# Nanobody substitutions against a bacterial ribonuclease P protein component

Target, bacterial ribonuclease P protein component: MNSSSISSDSDNLDFKKLLKIGRKFRIKGIDIFFNENKNIKRFKLGVIVSKKVSNLAVVRNRQRRLIKEIVRLDFTDLYNKEFLFLVKKDILDLDFNRIRKELSIFRKHITDEKTNTKITTNSD

Starting nanobody, numbered sequentially along the chain: EVQLVESGGGLVQPGGSLRLSCAASGRVSDIYNMGWFRQAPGQEREFVALILWIIDSTDYSDSAKGRFTISRDNAKNTVYLQMNSLKPEDTGVYFCAAEVDSEVFYWYWGQGTQVTVSS

All complex structures were computed, and the effects on binding were inferred from those models rather than measured.

## Round 1: Phe105 to Met

Binder Phe105, in CDR3, lay against Lys24, Arg26 and Asp31 on the target's strands. Introducing Met sharply lowered the predicted affinity. No reliable complex emerged, suggesting that a flexible chain could not replace a flat ring on this surface.

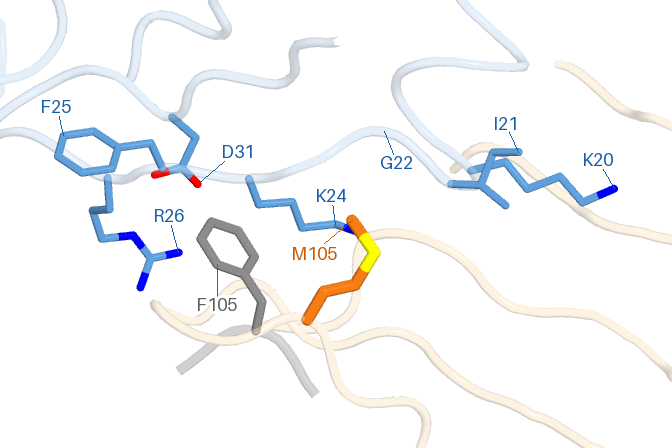
Phe105 to Met, overlaid on the parent pose near target Lys24, Arg26 and Asp31, with the old side chain gray, the new one orange and target residues blue. The close-ups each come from a single predicted structure, whose polar contacts are dashed; the text counts only contacts that most of the models share.

## Round 2: Leu50 to Trp

In CDR2, Leu50 packed against the target's helical Lys20. Relative to the parent sequence, Trp greatly weakened the modelled association. The variant could not be placed with confidence, perhaps because the indole was too bulky.

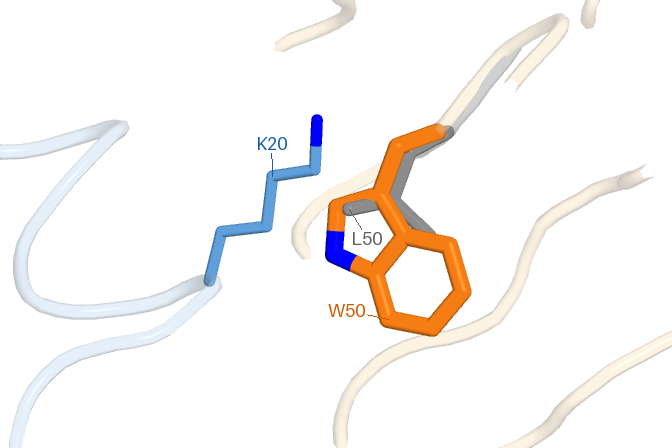
Leu50 to Trp, overlaid on the parent pose beside target Lys20.

## Round 3: Ser102 to Gly

Ser102 of CDR3 made a backbone hydrogen bond with target Arg26. When it became Gly, predicted binding fell steeply. The pose was uncertain. Gly retains the backbone groups, so the cause may have been a looser loop.

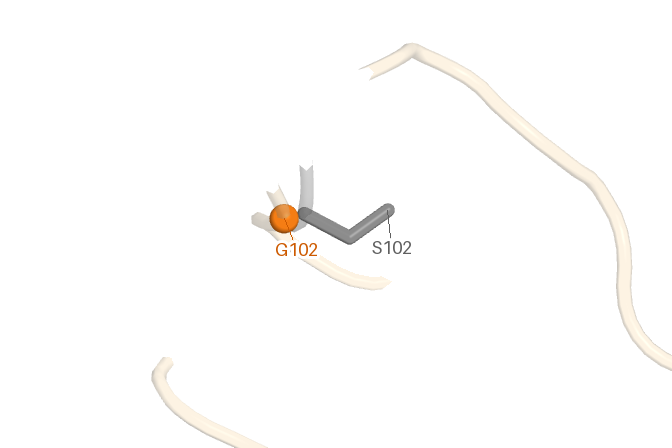
Ser102 to Gly, with no target residue near enough to be drawn.

## Round 4: Ser102 to Leu

The same serine, with its backbone bond to target Arg26, was changed to Leu. Introducing Leu markedly reduced the expected affinity. Again no dependable pose resulted. Together, the two rounds suggested that a small polar side chain helped shape this loop.

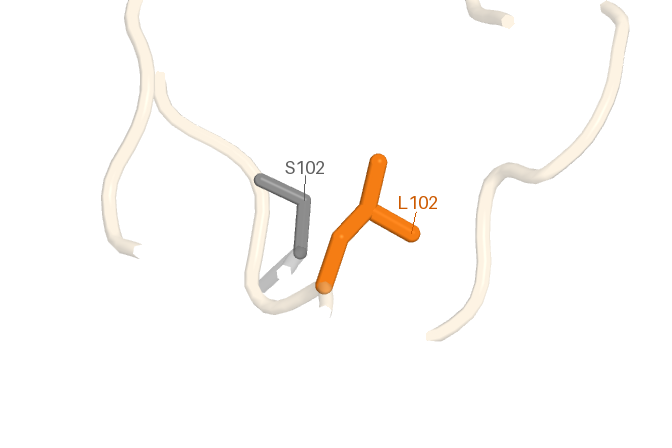
Ser102 to Leu, with no target residue within drawing range.

## Round 5: Asn33 to Gln

Asn33, in CDR1, hydrogen-bonded to the backbone of target Leu19. Compared with the parent sequence, Gln made the computed association much weaker. The model settled on no clear arrangement. The added methylene may have left the polar amide poorly placed beside the target helix.

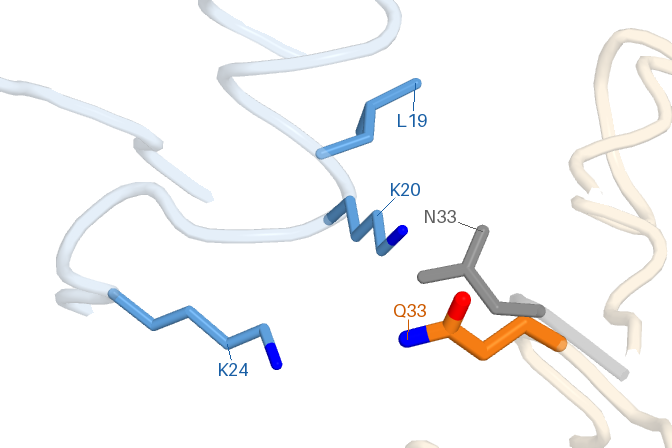
Asn33 to Gln, near target Leu19, Lys20 and Lys24.

## Round 6: Glu99 to Met

Glu99 of CDR3 formed a salt bridge with target Lys24. With Met in its place, predicted binding went up, and the variant became the parent sequence. Met99 packed against the same lysine. Lysine has a long hydrocarbon stem, and covering it was plausibly worth more than pairing with its charge.

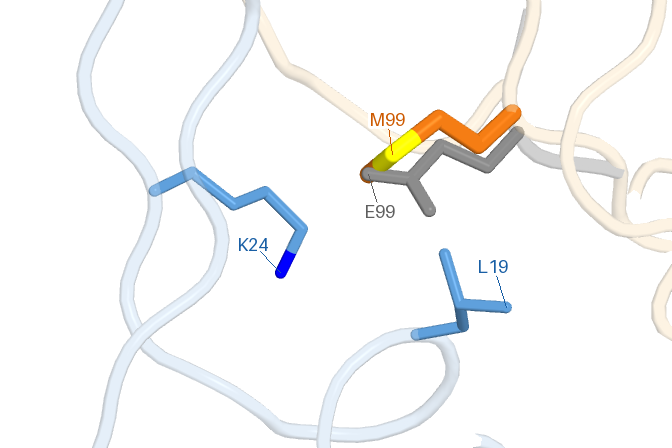
Glu99 to Met, near target Leu19 and Lys24.

## Round 7: Ile55 to Lys

Ile55, in CDR2, rested on Phe15 and Leu19 of the target helix. Introducing Lys greatly lowered the predicted affinity. No credible pose was found. A positive charge probably suited neither this hydrophobic patch nor the nearby target Lys16.

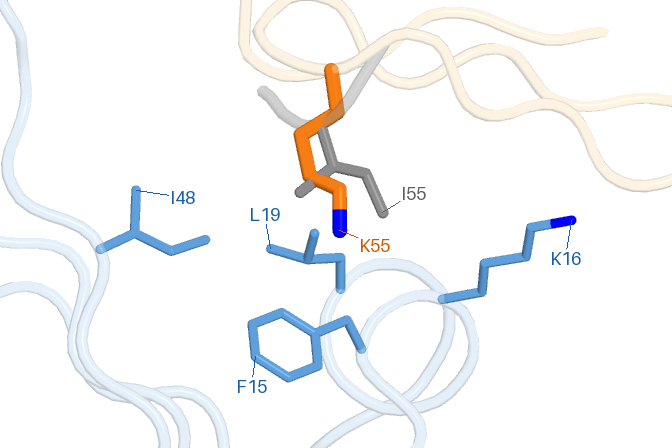
Ile55 to Lys, overlaid on the parent pose near target Phe15, Lys16, Leu19 and Ile48.

## Round 8: Leu50 to Tyr and Phe105 to Asn

Binder Leu50 touched target Lys20, while Phe105 covered target Lys24, Phe25, Arg26 and Asp31. Relative to the parent sequence, the paired substitutions severely weakened the modelled association. The complex was poorly defined. Crowding at position 50, loss of the ring at 105, or both could have been responsible.

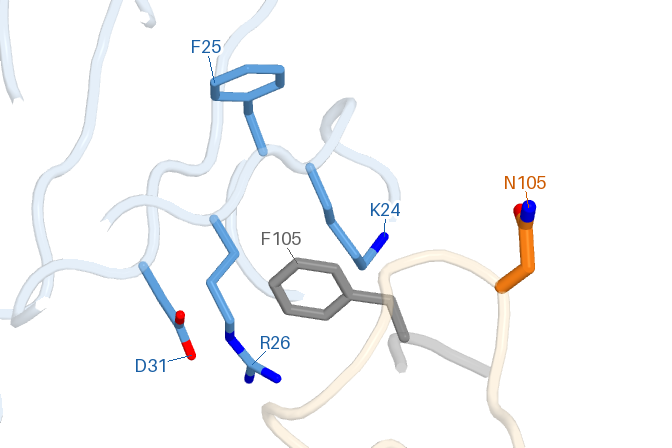
Phe105 to Asn, overlaid on the parent pose near target Lys24, Phe25, Arg26 and Asp31.

## Round 9: Phe105 to Tyr

Phe105, lying across the same target strand residues, was changed alone to Tyr. With this substitution, expected binding dropped sharply. No trustworthy pose remained to explain the loss, although it implied that an aromatic ring alone was insufficient.

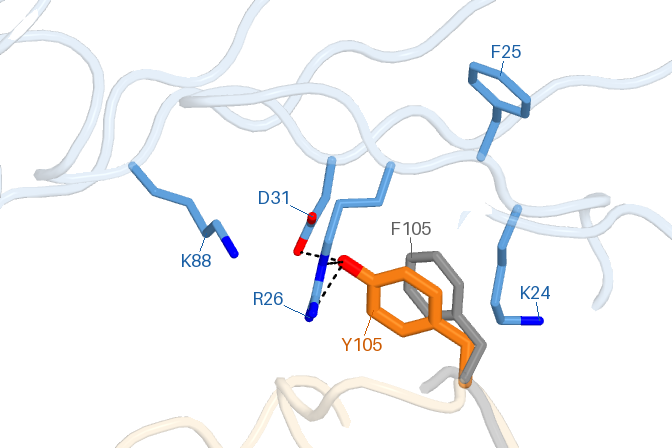
Phe105 to Tyr, near target Lys24, Phe25, Arg26, Asp31 and Lys88.

## Round 10: Tyr32 to Phe

Tyr32 of CDR1 hydrogen-bonded to target Asp31 and packed against target Phe33 and Leu86. Introducing Phe substantially lowered the computed affinity. The binder's placement became uncertain. Only the hydroxyl had been removed, which pointed to its bond with Asp31 as an anchor.

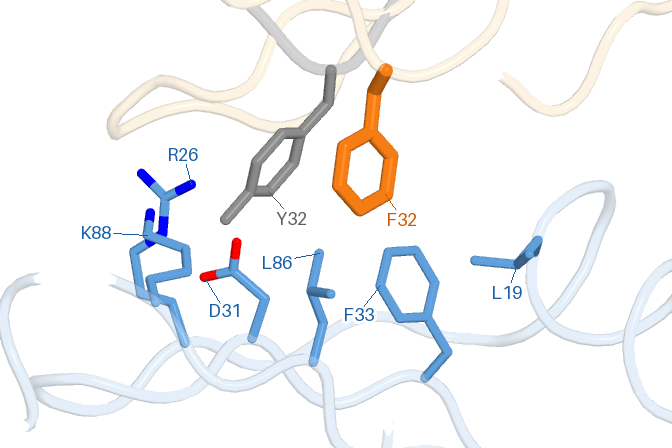
Tyr32 to Phe, near target Asp31, Phe33 and Leu86.

## Round 11: Leu52 to Phe and Val104 to Ser

Leu52, in CDR2, contacted target Lys16, Leu19 and Lys20, whereas Val104 in CDR3 only grazed target Arg26. Relative to the parent sequence, the pair strengthened the predicted association, and both substitutions were carried forward. Phe52 kept the same partners, and Ser104 remained peripheral. Binder Ile54 exchanged target Ile48 for Leu19, and Met99 reached target Phe33. The ring may have covered the helix more fully, but neither substitution was tested alone.

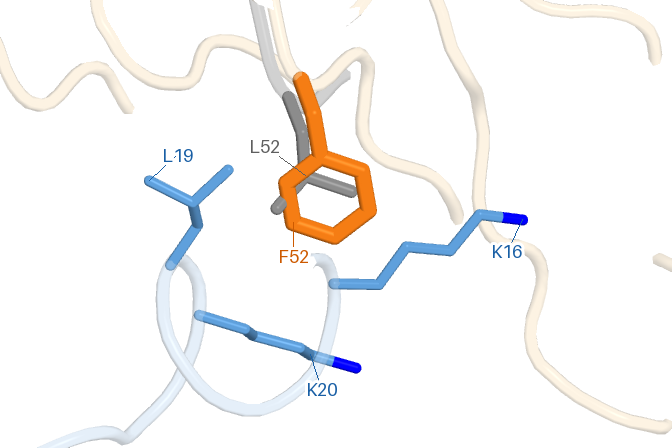
Leu52 to Phe, against target Lys16, Leu19 and Lys20.

## Round 12: Tyr32 to Arg and Asp101 to Gly

Binder Tyr32 engaged target Asp31, Phe33 and Leu86. Asp101 of CDR3 formed salt bridges with target Arg26 and Lys88, though it lay near the like-charged Asp31. When both substitutions were made, modelled binding fell heavily. No convincing complex was obtained. Losing the ring and the salt bridges probably outweighed any relief of repulsion, but the two effects could not be separated.

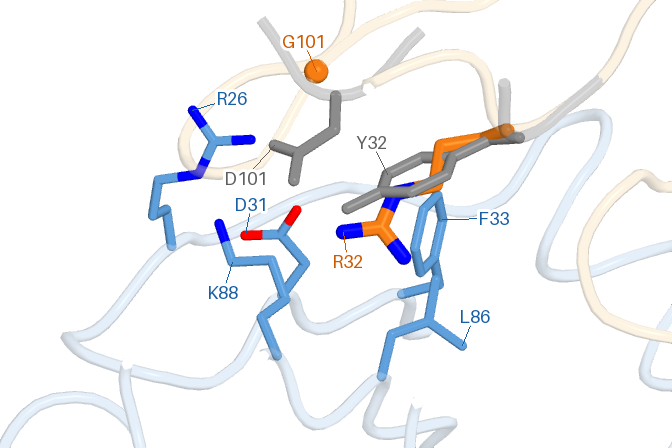
Tyr32 to Arg and Asp101 to Gly, overlaid on the parent pose near target Arg26, Asp31, Phe33, Leu86 and Lys88.

## Round 13: Phe105 to Tyr

This substitution was repeated in the updated parent sequence, where Phe105 still covered target Lys24, Phe25, Arg26 and Asp31. Introducing Tyr lowered the predicted affinity considerably. This time a pose was obtained, with Tyr105 hydrogen-bonded to Arg26 and Asp31. However, it no longer touched Phe25, binder Glu103 lost its backbone bond to Arg26, and binder Ile54 left target Leu19. Accommodating the hydroxyl apparently cost more than its bonds returned.

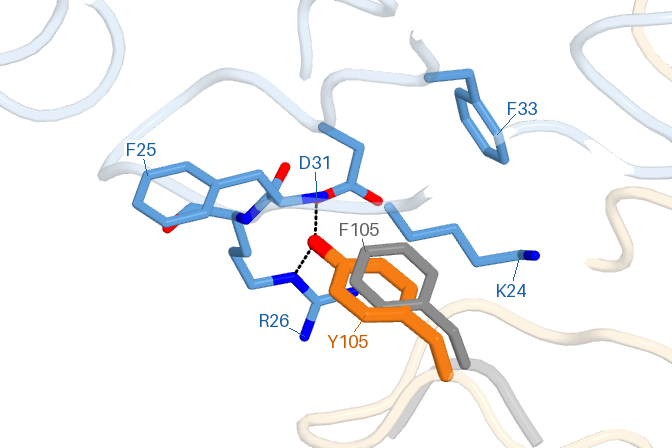
Phe105 to Tyr, near target Lys24, Phe25, Arg26, Asp31 and Phe33.

## Round 14: Ile55 to Asn

Binder Ile55 sat on the target's Phe15 and Leu19. Against the parent sequence, Asn greatly weakened the expected association. Asn55 merely brushed Phe15, and binder Phe52, Ile54 and Ser57 lost contacts with target Lys20, Leu19 and Lys16, respectively. New packing of binder Ile54 on target Ile48 and binder Trp107 on Lys20 did not compensate. As with Lys, a polar side chain seemed unsuited to this patch.

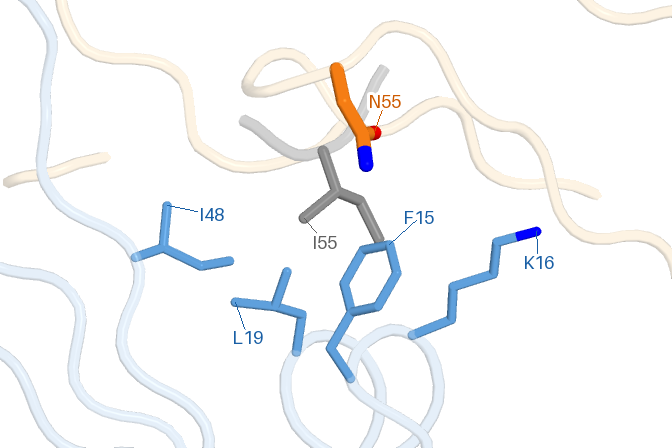
Ile55 to Asn, near target Phe15, Lys16, Leu19 and Ile48.

## Round 15: Phe105 to Arg

The binder's Phe105 spanned target Lys24 to Arg26 and also touched Asp31. When Arg replaced it, computed binding declined steeply. The pose shifted, and Arg105 found no consistent partner. Binder Met99 left target Lys24, and binder Glu103 lost its bond to target Arg26. Repulsion from those two basic residues may have compounded the loss of the ring.

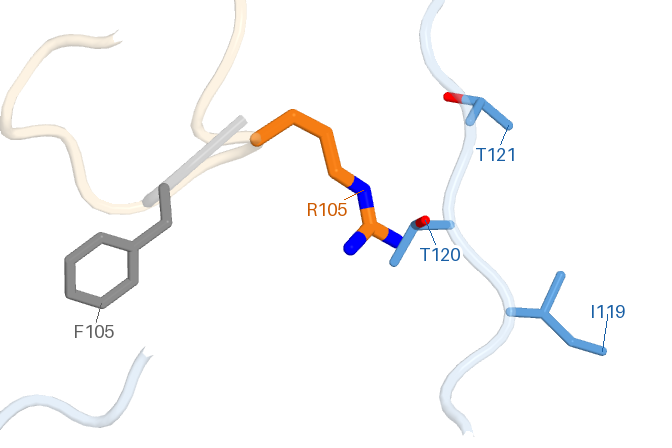
Phe105 to Arg, with the parent binder overlaid on the new pose near target Ile119, Thr120 and Thr121.

## Round 16: Leu50 to Glu

Binder Leu50 lay against target Lys20. Introducing Glu strongly reduced the predicted affinity, even though Glu50 formed a salt bridge with that lysine. Lys20 already had an acidic partner in binder Asp59, so a second may not have repaid the cost of burying a charge. Taken with the Trp result, this suggested a need for modest hydrophobic bulk.

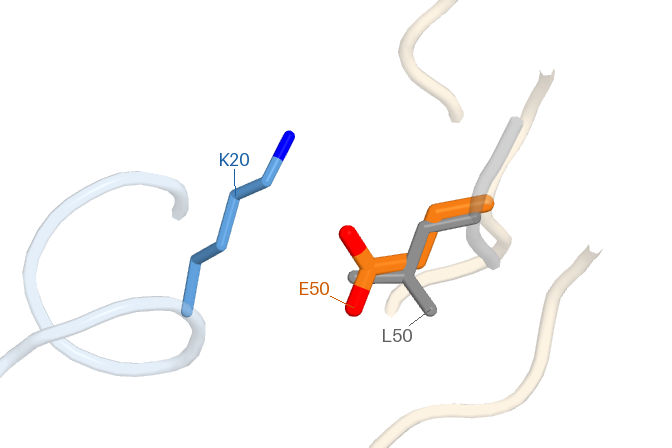
Leu50 to Glu, beside target Lys20.

## Round 17: Asn33 to Met

Binder Asn33 was hydrogen-bonded to the target's Leu19 backbone. Relative to the parent sequence, Met left the modelled association essentially unchanged, and Asn was retained. Met33 packed on Leu19, while binder Met99 lost contact with target Phe33. Nonpolar packing apparently offset the missing hydrogen bond, which the similarly long but polar Gln may have been unable to do.

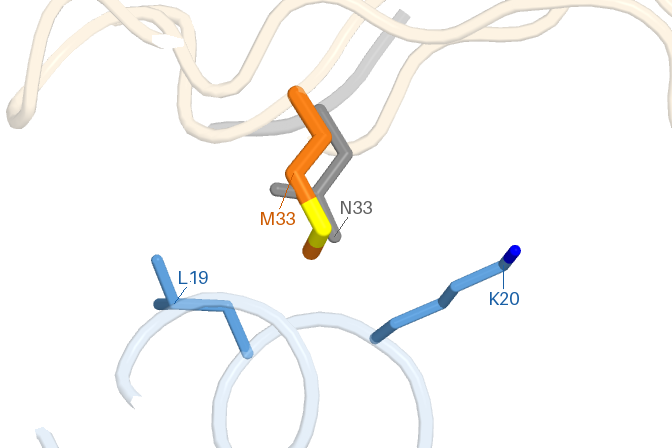
Asn33 to Met, near target Leu19 and Lys20.

## Round 18: Met99 to Leu

Binder Met99 packed against target Lys24 and Phe33. With Leu there, predicted binding rose, and the substitution was kept. Leu99 retained both partners. Elsewhere, binder Ser29 gained hydrogen bonds to target Lys52, including one through the backbone, and binder Asn33 packed on target Leu19. The branched, less flexible side chain may have seated the binder more snugly.

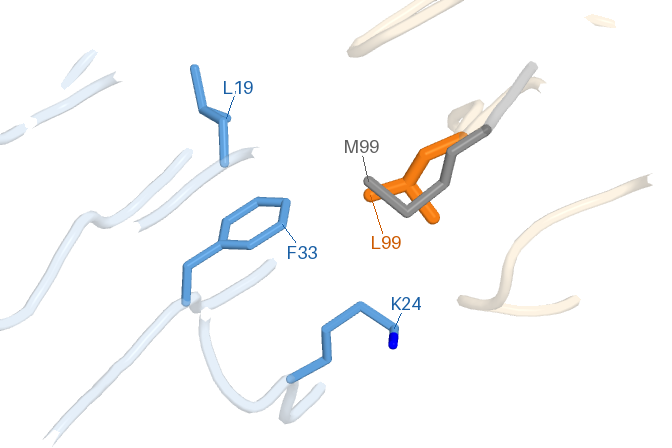
Met99 to Leu, near target Leu19, Lys24 and Phe33.

## Final design and target preferences

The best design combined Leu52 to Phe, Glu99 to Leu and Val104 to Ser. Its interface was modelled with confidence, and its predicted binding was far stronger than that of the starting nanobody.

Final sequence: EVQLVESGGGLVQPGGSLRLSCAASGRVSDIYNMGWFRQAPGQEREFVALIFWIIDSTDYSDSAKGRFTISRDNAKNTVYLQMNSLKPEDTGVYFCAALVDSESFYWYWGQGTQVTVSS

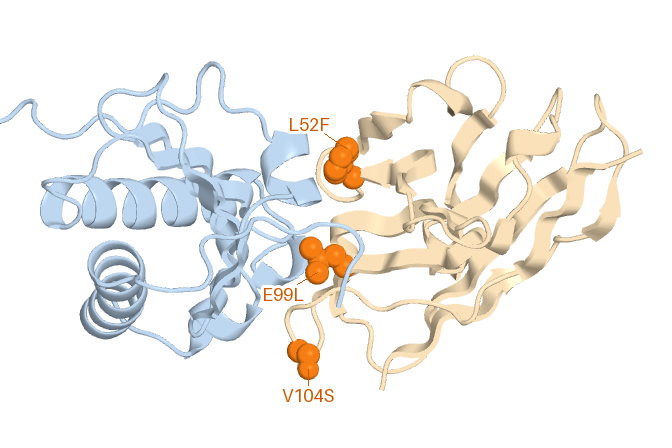
The whole final complex, with the target pale blue, the binder pale orange and side chains that differ from the start as orange spheres.

Along the target helix bearing Phe15, Lys16, Leu19 and Lys20, the predictions favored hydrophobic binder residues: Leu at 50, Ile at 55 and Phe at 52, the last tested only together with Ser104. Binder Asn33 and Met33 served about equally beside Leu19. The untested Ser57, Thr58 and Asp59 supplied polar contacts to the two lysines.

On the target strands, the predictions favored an aliphatic residue at binder position 99, preferably Leu, against Lys24 and Phe33. They also favored Phe at 105, Tyr at 32 with its hydroxyl bonded to Asp31, and Ser at 102 in the loop whose backbone bonded to Arg26. Binder Asp101 paired with Arg26 and Lys88, although its contribution was never isolated.

The predictions argued against polar or charged residues at binder position 55, a large ring or an acid at 50, Gln at 33, Gly or Leu at 102, and every replacement tried at 32 and 105. Although the target surface was rich in lysine, nonpolar packing against Lys20 and Lys24 was predicted to serve better than a salt bridge from position 50 or 99.